A nanobody against the iron-binding protein IscA, studied mutation by mutation

The target is the iron-binding protein IscA, and the binder is a nanobody. Residues are numbered sequentially along each chain shown.

Target sequence: MAISMTEAAAQHVRRSLDGRGKGDGIRLGVRTTGCSGLAYVLEFVDEISEDDQVFESHGEKVIIDPKSLAYLDGTELDFVKEGLNEGFKFNNPNVRGECGCGESFNV

Starting nanobody: EVQLVESGGGLVQAGGSLRLFCAASGFTVSDVIMAWLRQAPGKRREWVALIYPDGRLSYADSVKDRFTISRDNAKNTVSLQMNSLKPEDTAIYFCARIIPTEPVLWGQGTQVTVSS

Modelled complex:
């Protein structure tokens, strides 16, 4: 089982890291919400800890902690444009439901 | 009061089999995500297998088709059947409980050593 990125997502991560001038990759995680469960968290990573799991797609690293991995296993991180808007998309096979607001999910 | 206790580790020859057990107290194993992870000397702790409340299973690619996670709700235990063991499987194996709102609960670990 793995976490992966599309080529589009990896290119965006690369551009962002180049703009920062530092970083080892992107952390994908989850946090609890007041709405109905879990929300995705994305952060650029300057240090990878001993407990982190590291996955590589298209030359870029996705870093994830063991707790988050249980909720995100098999997720593909994509980057999409819809008109003038653009952002990351999470293709997560573990999702059982989403909040009506669309900002959180359950597994 | 809430505990996980792993057992069943030991020394086994390559190609052999071993079954690990995780006894849980203070919560019901079928209500939460349960997992096995392992840590070899000098390595990061790595994910091995998951069992979800609905019974869905997931395995790391390195153990797929050789290891089987299962759950015995009557005994409130989780097990890991390990077949076709390789020296690379040598590690301390940890049982874990995963709940969104709490830190991961780990057991003490049980040592598995696979000799070539």
């Amino acid at each position: 089982m793995a976490i992966s990125m599309t080529e589009a997502a990896a290119q965006h991560v690369r551009r962002s890291l180049d703009g920062r001038g530092k970083g080892d990759g992107i952390r994908l995680g989850v946090r609890t919400t007041g709405c109905s469960g879990l929300a995705y968290v994305l952060e650029f990573v300057d240090e990878i800890s001993e407990d982190d799991q590291v996955f590589e797609s298209h030359g870029e690293k996705v870093i994830i902690d063991p707790k988050s991995l249980a909720y995100l296993d098999g997720t593909e991180l994509d980057f999409v444009k819809e008109g003038l808007n653009e952002g990351f998309k999470f293709n997560n096979p573990n999702v059982r439901g989403e909040c009506g607001c669309g900002e959180s999910f359950n597994v | 009061e809430v505990q996980l206790v792993e057992s069943g580790g030991g020394l086994v020859q390559a190609g052999g089999s071993l079954r690990l057990f995780c006894a849980a107290s203070g919560f019901t194993v079928s209500d939460v995500i349960m997992a096995w992870l392992r840590q070899a000397p000098g390595k990061r702790r790595e994910w091995v297998a998951l069992i979800y409340p609905d019974g869905r299973l997931s395995y790391a690619d390195s153990v797929k088709d050789r290891f089987t996670i299962s759950r015995d709700n009557a005994k409130n235990t989780v097990s890991l059947q390990m077949n076709s063991l390789k020296p690379e499987d040598t590690a301390i194996y940890f049982c874990a409980r995963i709940i969104p709102t709490e830190p991961v609960l780990w057991g003490q670990g049980t040592q598995v050593t696979v000799s070539s």

Every structure and outcome described here is computed by a structure prediction model, and none has been tested by experiment.

The first design carries V104I, with the starting nanobody as the reference. Val104 lies in CDR3, the third binding loop, and packs against Lys67 of the target. The mutation is predicted to be neutral, and the reference stays as it was. Ile104 keeps the contact with Lys67 and adds one with the target's Pro66, while the neighboring Ile99 of the binder gains a backbone hydrogen bond to Lys67. The extra methylene probably adds a little nonpolar contact, too little to shift the prediction.

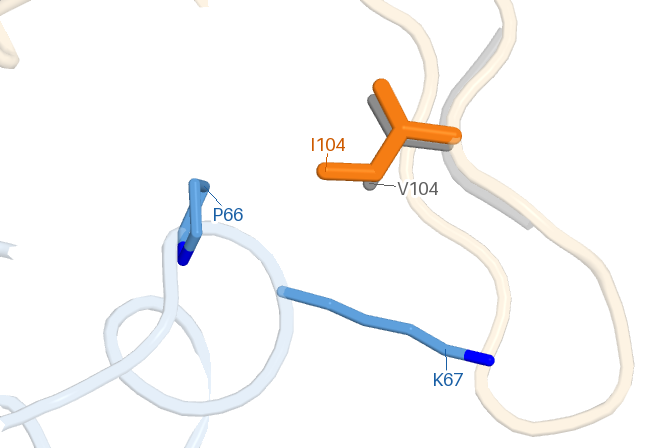
Close-up of V104I near Pro66 and Lys67 of the target, with the old side chain in gray, the new one in orange and the target's residues in blue. Each close-up shows one of several predicted models, with close polar atoms joined by dashes; the description keeps to bonds found in a majority of the models.

The next design combines L50N and Y52L, both in CDR2, the second binding loop. In the reference, Leu50 packs against the target's Ala70, and the side chain of Tyr52 hydrogen-bonds to the backbone of that same residue. The pair is disfavored by the calculation, and the reference is kept. The model does not settle on a placement for this design, so no new contacts can be read. A likely reason is that polar Asn50 suits nonpolar Ala70 poorly and Leu52 cannot replace the tyrosine's hydrogen bond, though the two effects cannot be separated.

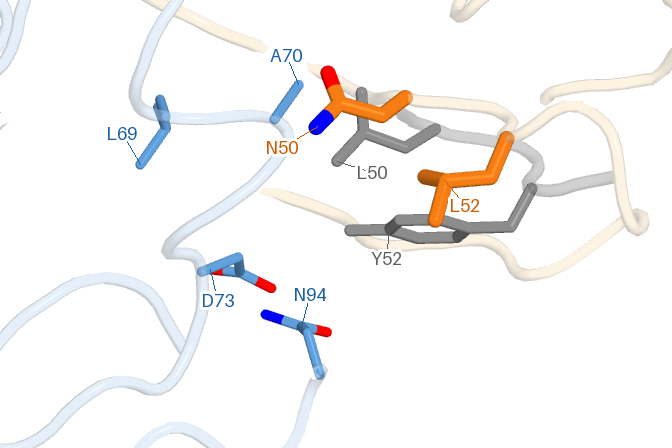
Close-up of L50N and Y52L, with target residues Leu69, Ala70, Asp73 and Asn94.

Y52W and P100A come together in the following design. Tyr52 makes the hydrogen bond just described; Pro100, in CDR3, packs against the target's Tyr71 and hydrogen-bonds to Lys67 through its backbone. This pair is predicted to be beneficial, and the design becomes the new reference. Trp52 packs against Tyr71 and Val107 of the target. Ala100 keeps both of the proline's contacts and adds a backbone hydrogen bond to Tyr71, while the binder's Arg56 loses its hydrogen bond to Asn94. The broad aromatic surface of tryptophan may make up for the lost tyrosine bond, but the gain cannot be assigned to either mutation.

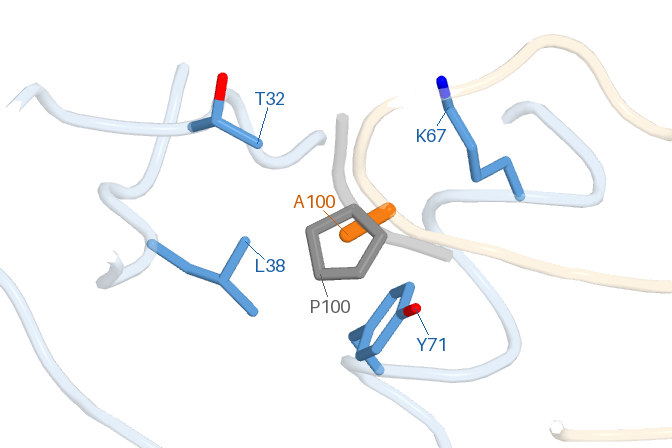
Close-up of P100A, with target residues Thr32, Leu38, Lys67 and Tyr71.

Two more CDR2 residues change in the design with D54N and S58K. Asp54 forms a salt bridge with the target's Arg96, and Ser58 hydrogen-bonds to Asp73. The calculation disfavors the combination, and the reference is unchanged. Here too the modelled placement is too uncertain to show what the new side chains touch. Asn54 is uncharged and so cannot form the salt bridge, which may contribute, but the share of each mutation is unknown.

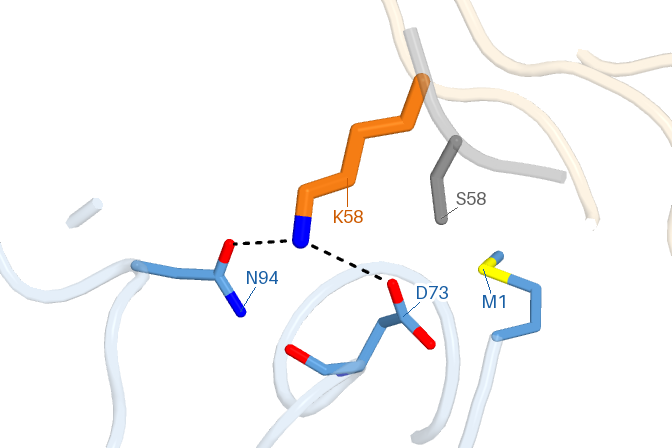
Close-up of S58K, with target residues Met1, Asp73 and Asn94.

L50F is made alone, at the CDR2 position where leucine packs against Ala70. It is strongly favored by the calculation and gives a new reference. Phe50 packs against both Leu69 and Ala70 of the target. Around it, the binder's Arg44 gains a hydrogen bond to the backbone of Asp52, Trp47 reaches Gln53, and Trp52 moves its packing from Tyr71 and Val107 to Ala70. Since this is a single mutation, the predicted gain belongs to it, probably because the larger aromatic ring covers more of the nonpolar surface.

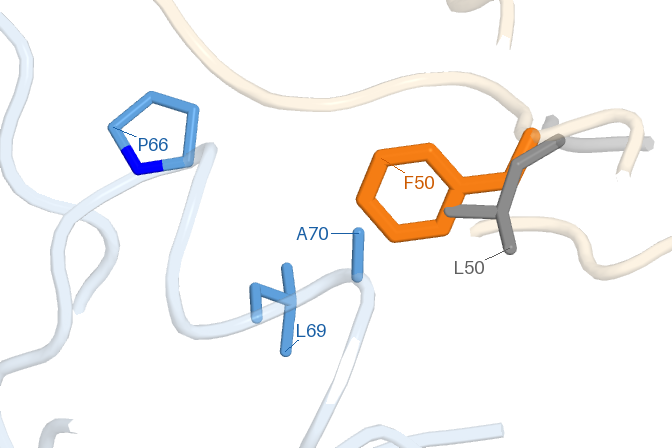
Close-up of L50F, with target residues Pro66, Leu69 and Ala70.

In CDR3, the next design joins I99T to A100P, which restores the original proline. Ile99 only grazes Lys67 and Tyr71, whereas Ala100 packs against Tyr71 and has backbone hydrogen bonds to both residues. The pair is predicted to be strongly deleterious, and the reference stands. Thr99 touches the target as lightly as isoleucine did. Pro100 still packs against Tyr71 and bonds to Lys67, but its backbone bond to Tyr71 is gone. That loss may matter, yet it looks small beside the size of the drop, which the contacts do not fully explain.

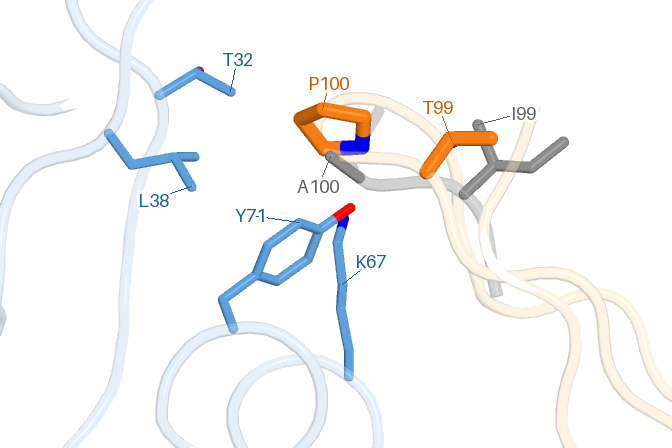
Close-up of I99T and A100P, with target residues Thr32, Leu38, Lys67 and Tyr71.

R56L in CDR2 and E102P in CDR3 are tested together. In the reference, Arg56 hydrogen-bonds to the target's Asn94, and Glu102 hydrogen-bonds to Lys67 through its backbone. The calculation strongly disfavors this design, so the reference does not change. Its modelled placement is not reliable enough to describe new contacts. Leucine's side chain cannot form the hydrogen bond that arginine makes, which is one probable cost; how much E102P adds is unknown.

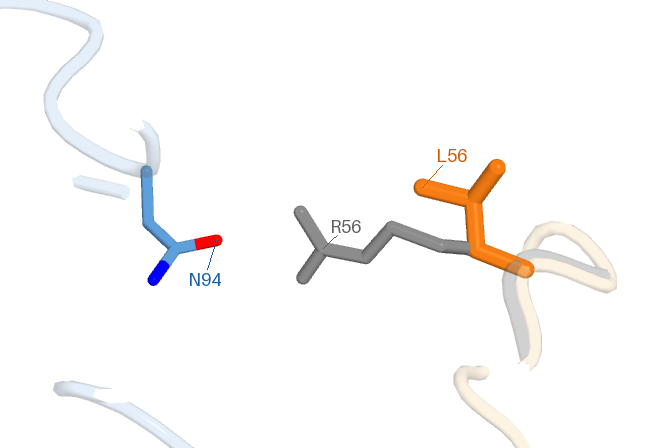
Close-up of R56L near Asn94 of the target, with the variant laid onto the earlier design's pose.

The following design has W52K and V104I. Trp52 packs against Ala70 and Asp73 of the target, and Val104 only skims Lys67. The combination is predicted to be beneficial and becomes the reference. Lys52 hydrogen-bonds to the backbone of Ala70 and to Asn94, and forms a salt bridge with Asp73; Ile104 packs against Pro66 and Lys67. A positive charge beside acidic Asp73 is a plausible source of the gain. V104I was neutral when made alone in the starting nanobody, which hints that lysine matters more, though the background has since changed.

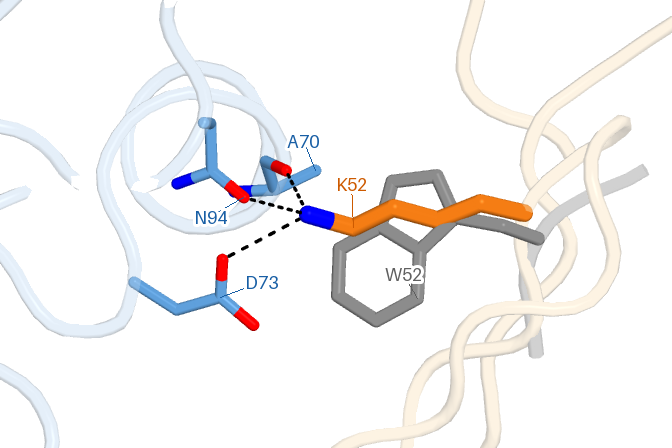
Close-up of W52K, with target residues Ala70, Asp73 and Asn94.

K52L, a single mutation, now replaces the lysine that holds Ala70, Asp73 and Asn94. It is predicted to be strongly deleterious, and the reference keeps its lysine. Leu52 makes no lasting contact with the target. Nearby, Arg56 shifts its hydrogen bond to the backbone of Asn94, and Trp47 loses its contact with Gln53. Leucine has neither the charge nor the hydrogen-bonding ability to replace what lysine does here, which probably explains the drop.

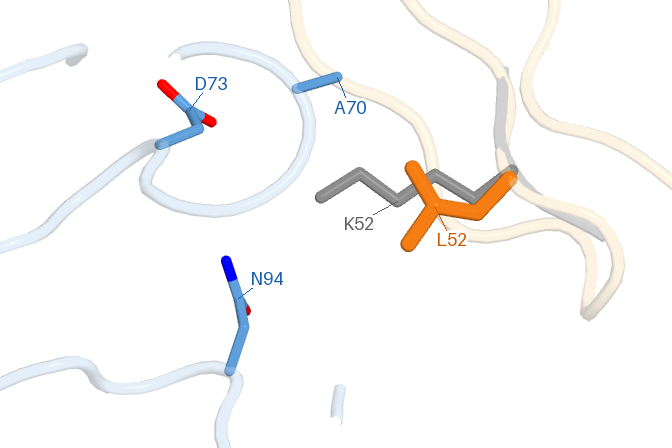
Close-up of K52L, with target residues Ala70, Asp73 and Asn94.

D54E and I98V are both conservative in character. Asp54 forms its salt bridge with Arg96, while Ile98, in CDR3, packs against Lys67, Ala70 and Tyr71 of the target. Together they are disfavored by the calculation, and the reference is retained. Glu54 keeps the negative charge but finds no stable partner on the target, and Val98 touches the same three residues as isoleucine. The smaller valine may fill the space less well, but the two mutations cannot be told apart.

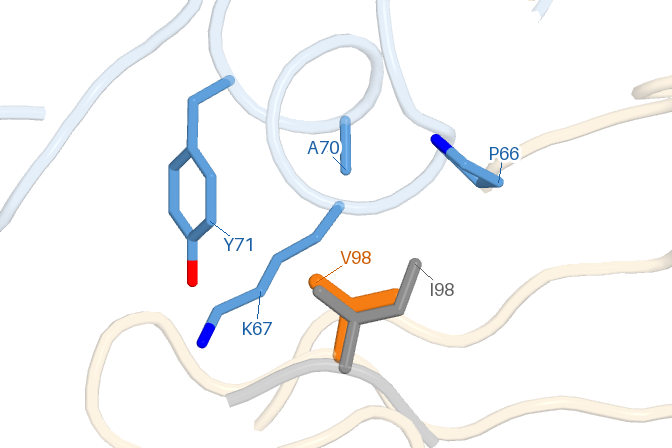
Close-up of I98V, with target residues Pro66, Lys67, Ala70 and Tyr71.

Next come F50R in CDR2 and T101H in CDR3. Phe50 packs against Leu69 and Ala70, and Thr101 against the target's Thr32. This design is strongly disfavored, leaving the reference in place. Arg50 forms a salt bridge with Asp73, but Lys52 loses both its own bridge to that residue and its hydrogen bond to Ala70, and Arg56 loses Asn94. His101 only brushes Thr32. The new charge seems to compete with Lys52 for Asp73 while giving up the nonpolar packing of phenylalanine, although T101H may also contribute.

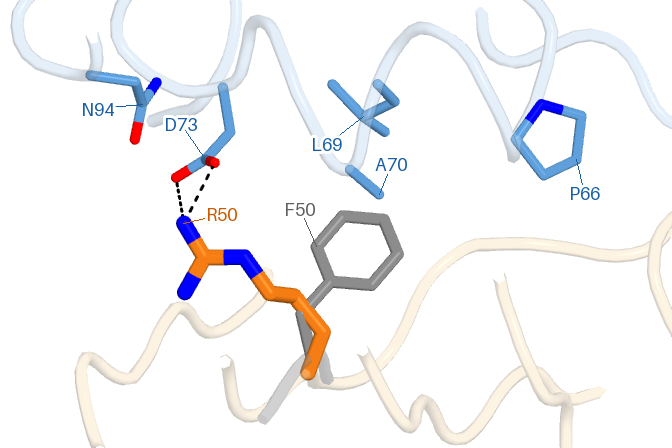
Close-up of F50R, with target residues Pro66, Leu69, Ala70, Asp73 and Asn94.

F50V tests the same CDR2 position alone, again replacing the ring that covers Leu69 and Ala70. The mutation is predicted to be strongly deleterious, and phenylalanine stays in the reference. Val50 has no steady contact with the target. Trp47 gains packing on Ala70 but loses Gln53, and Arg56 loses its bond to Asn94. Valine is nonpolar too, so size is the likely difference: it appears too small to reach this surface.

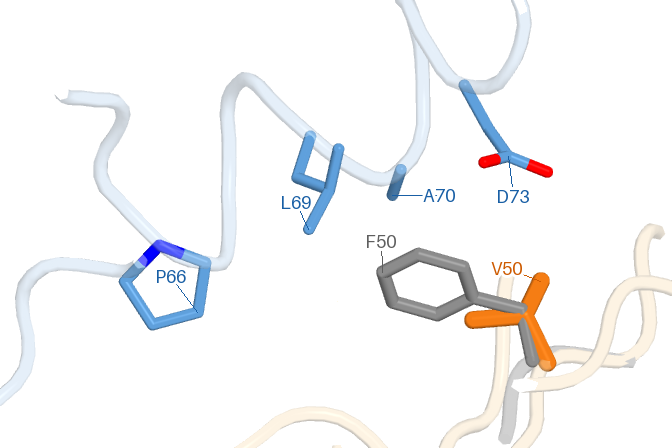
Close-up of F50V, with target residues Pro66, Leu69, Ala70 and Asp73.

D54P and T101A remove two contacts at once, the salt bridge from Asp54 to Arg96 and the packing of Thr101 against Thr32. The pair is predicted to be neutral, and the reference remains as it was. Pro54 has no stable contact with the target, and Ala101 barely meets Thr32. The contacts alone would suggest a cost, so they do not explain this result. Perhaps neither contact contributes much, or one change offsets the other.

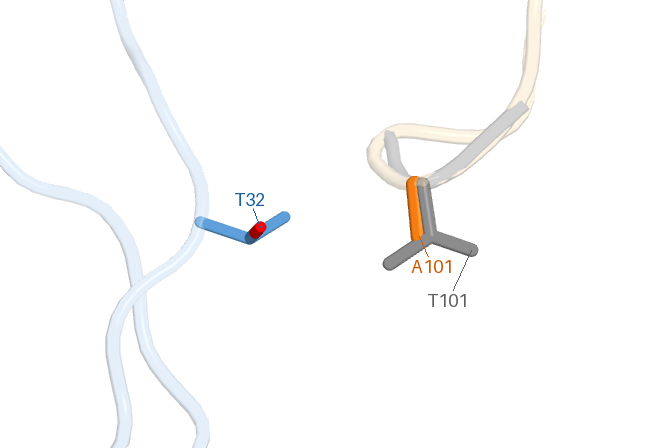
Close-up of T101A near Thr32 of the target.

K52R and S58N alter two CDR2 residues that share a partner: Lys52 bridges to Asp73 and also bonds to Ala70 and Asn94, and Ser58 hydrogen-bonds to Asp73. The calculation strongly disfavors the design, and the reference holds. Arg52 keeps only the hydrogen bond to the backbone of Ala70. Asn58 retains the bond to Asp73 and packs against it as well. The losses are therefore at position 52, where arginine's larger head group may not fit as lysine's does, though S58N cannot be cleared of blame.

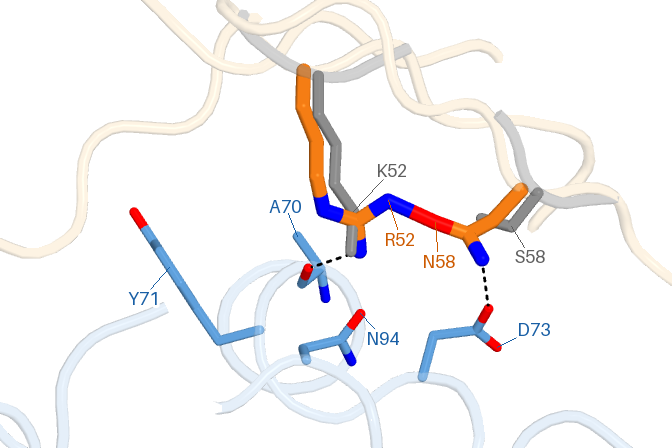
Close-up of K52R and S58N, with target residues Ala70, Tyr71, Asp73 and Asn94.

K52N and R56H change both CDR2 residues that hydrogen-bond to Asn94; Arg56 also sits close to the target's Arg96, a like charge. The pair is predicted to be strongly deleterious, and the reference is not replaced. Asn52 finds no lasting contact, and His56 only grazes Asn94. Asparagine is shorter than lysine and uncharged, so it cannot form the salt bridge with Asp73, a probable part of the loss.

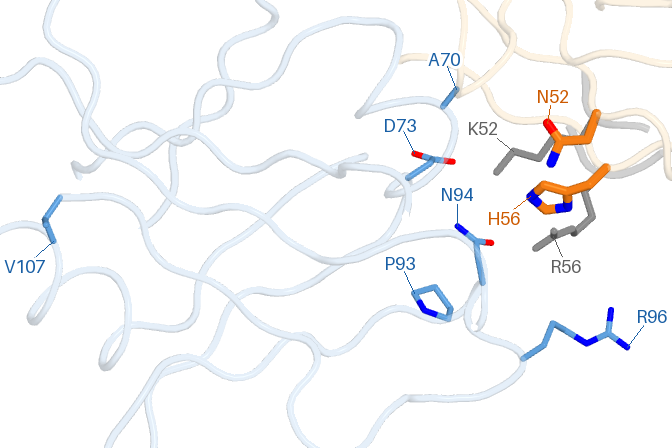
Close-up of K52N and R56H, with target residues Ala70, Asp73, Pro93, Asn94, Arg96 and Val107.

The next design pairs I33M, in CDR1, the first binding loop, with I104K in CDR3. Ile33 packs against Ala70 and Tyr71, and Ile104 against Pro66 and Lys67. The combination is strongly disfavored, and the reference is kept. The model gives no dependable placement from which to read contacts. Lys104 would put a positive charge where the reference meets the target's Lys67, a likely source of repulsion, while the effect of I33M remains open.

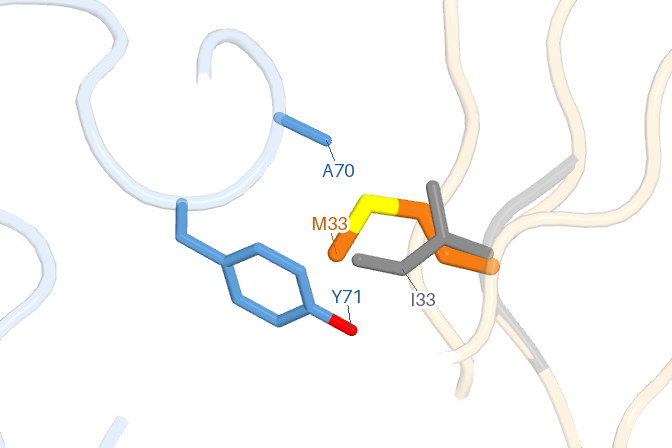
Close-up of I33M, with target residues Ala70 and Tyr71.

The best design overall is therefore the one that gave the last reference. It differs from the starting nanobody by L50F, Y52K, P100A and V104I, and the calculation strongly favors it over that start.

Best design: EVQLVESGGGLVQAGGSLRLFCAASGFTVSDVIMAWLRQAPGKRREWVAFIKPDGRLSYADSVKDRFTISRDNAKNTVSLQMNSLKPEDTAIYFCARIIATEPILWGQGTQVTVSS

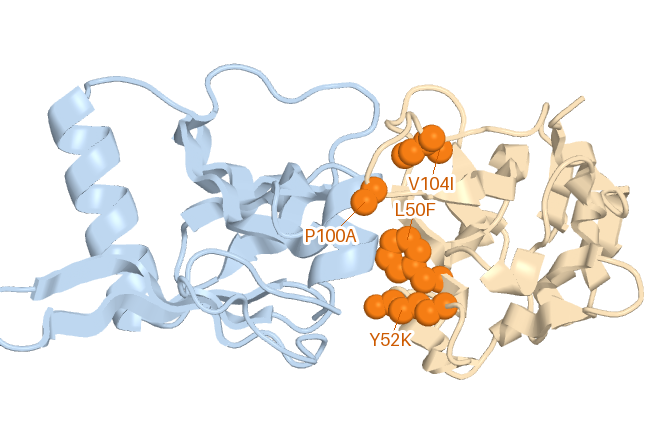
The whole complex of the best design, with the target in pale blue, the binder in pale orange and the side chains that differ from the start as orange spheres.

In these predictions, the target wants a binder that joins a nonpolar center to a polar edge. Position 50 faces Leu69 and Ala70 and favors a large aromatic side chain: phenylalanine beats leucine and valine in single mutations, and the designs with asparagine or arginine there also fare badly. Position 52 favors lysine, which reaches Asp73, Asn94 and the backbone of Ala70. Leucine alone is much worse there, and arginine and asparagine fail in company with other mutations. Nearby, Arg56 and Ser58 also serve the polar edge, and designs that change them do poorly, though never in isolation.

In CDR3, small alanine at position 100 appears in a favored pair, and the return to proline in a disfavored one, so its benefit is likely but not proven. Position 104 accepts valine or isoleucine; lysine, facing Lys67, is best avoided. Isoleucine at positions 33 and 98 packs well against Ala70 and Tyr71, and the predictions give no reason to change it. Asp54 is less clear: its salt bridge with Arg96 looks useful, yet proline is tolerated there alongside T101A. Overall, the predictions favor keeping bulk over Leu69 and Ala70, keeping lysine beside Asp73, and avoiding added positive charge near Lys67.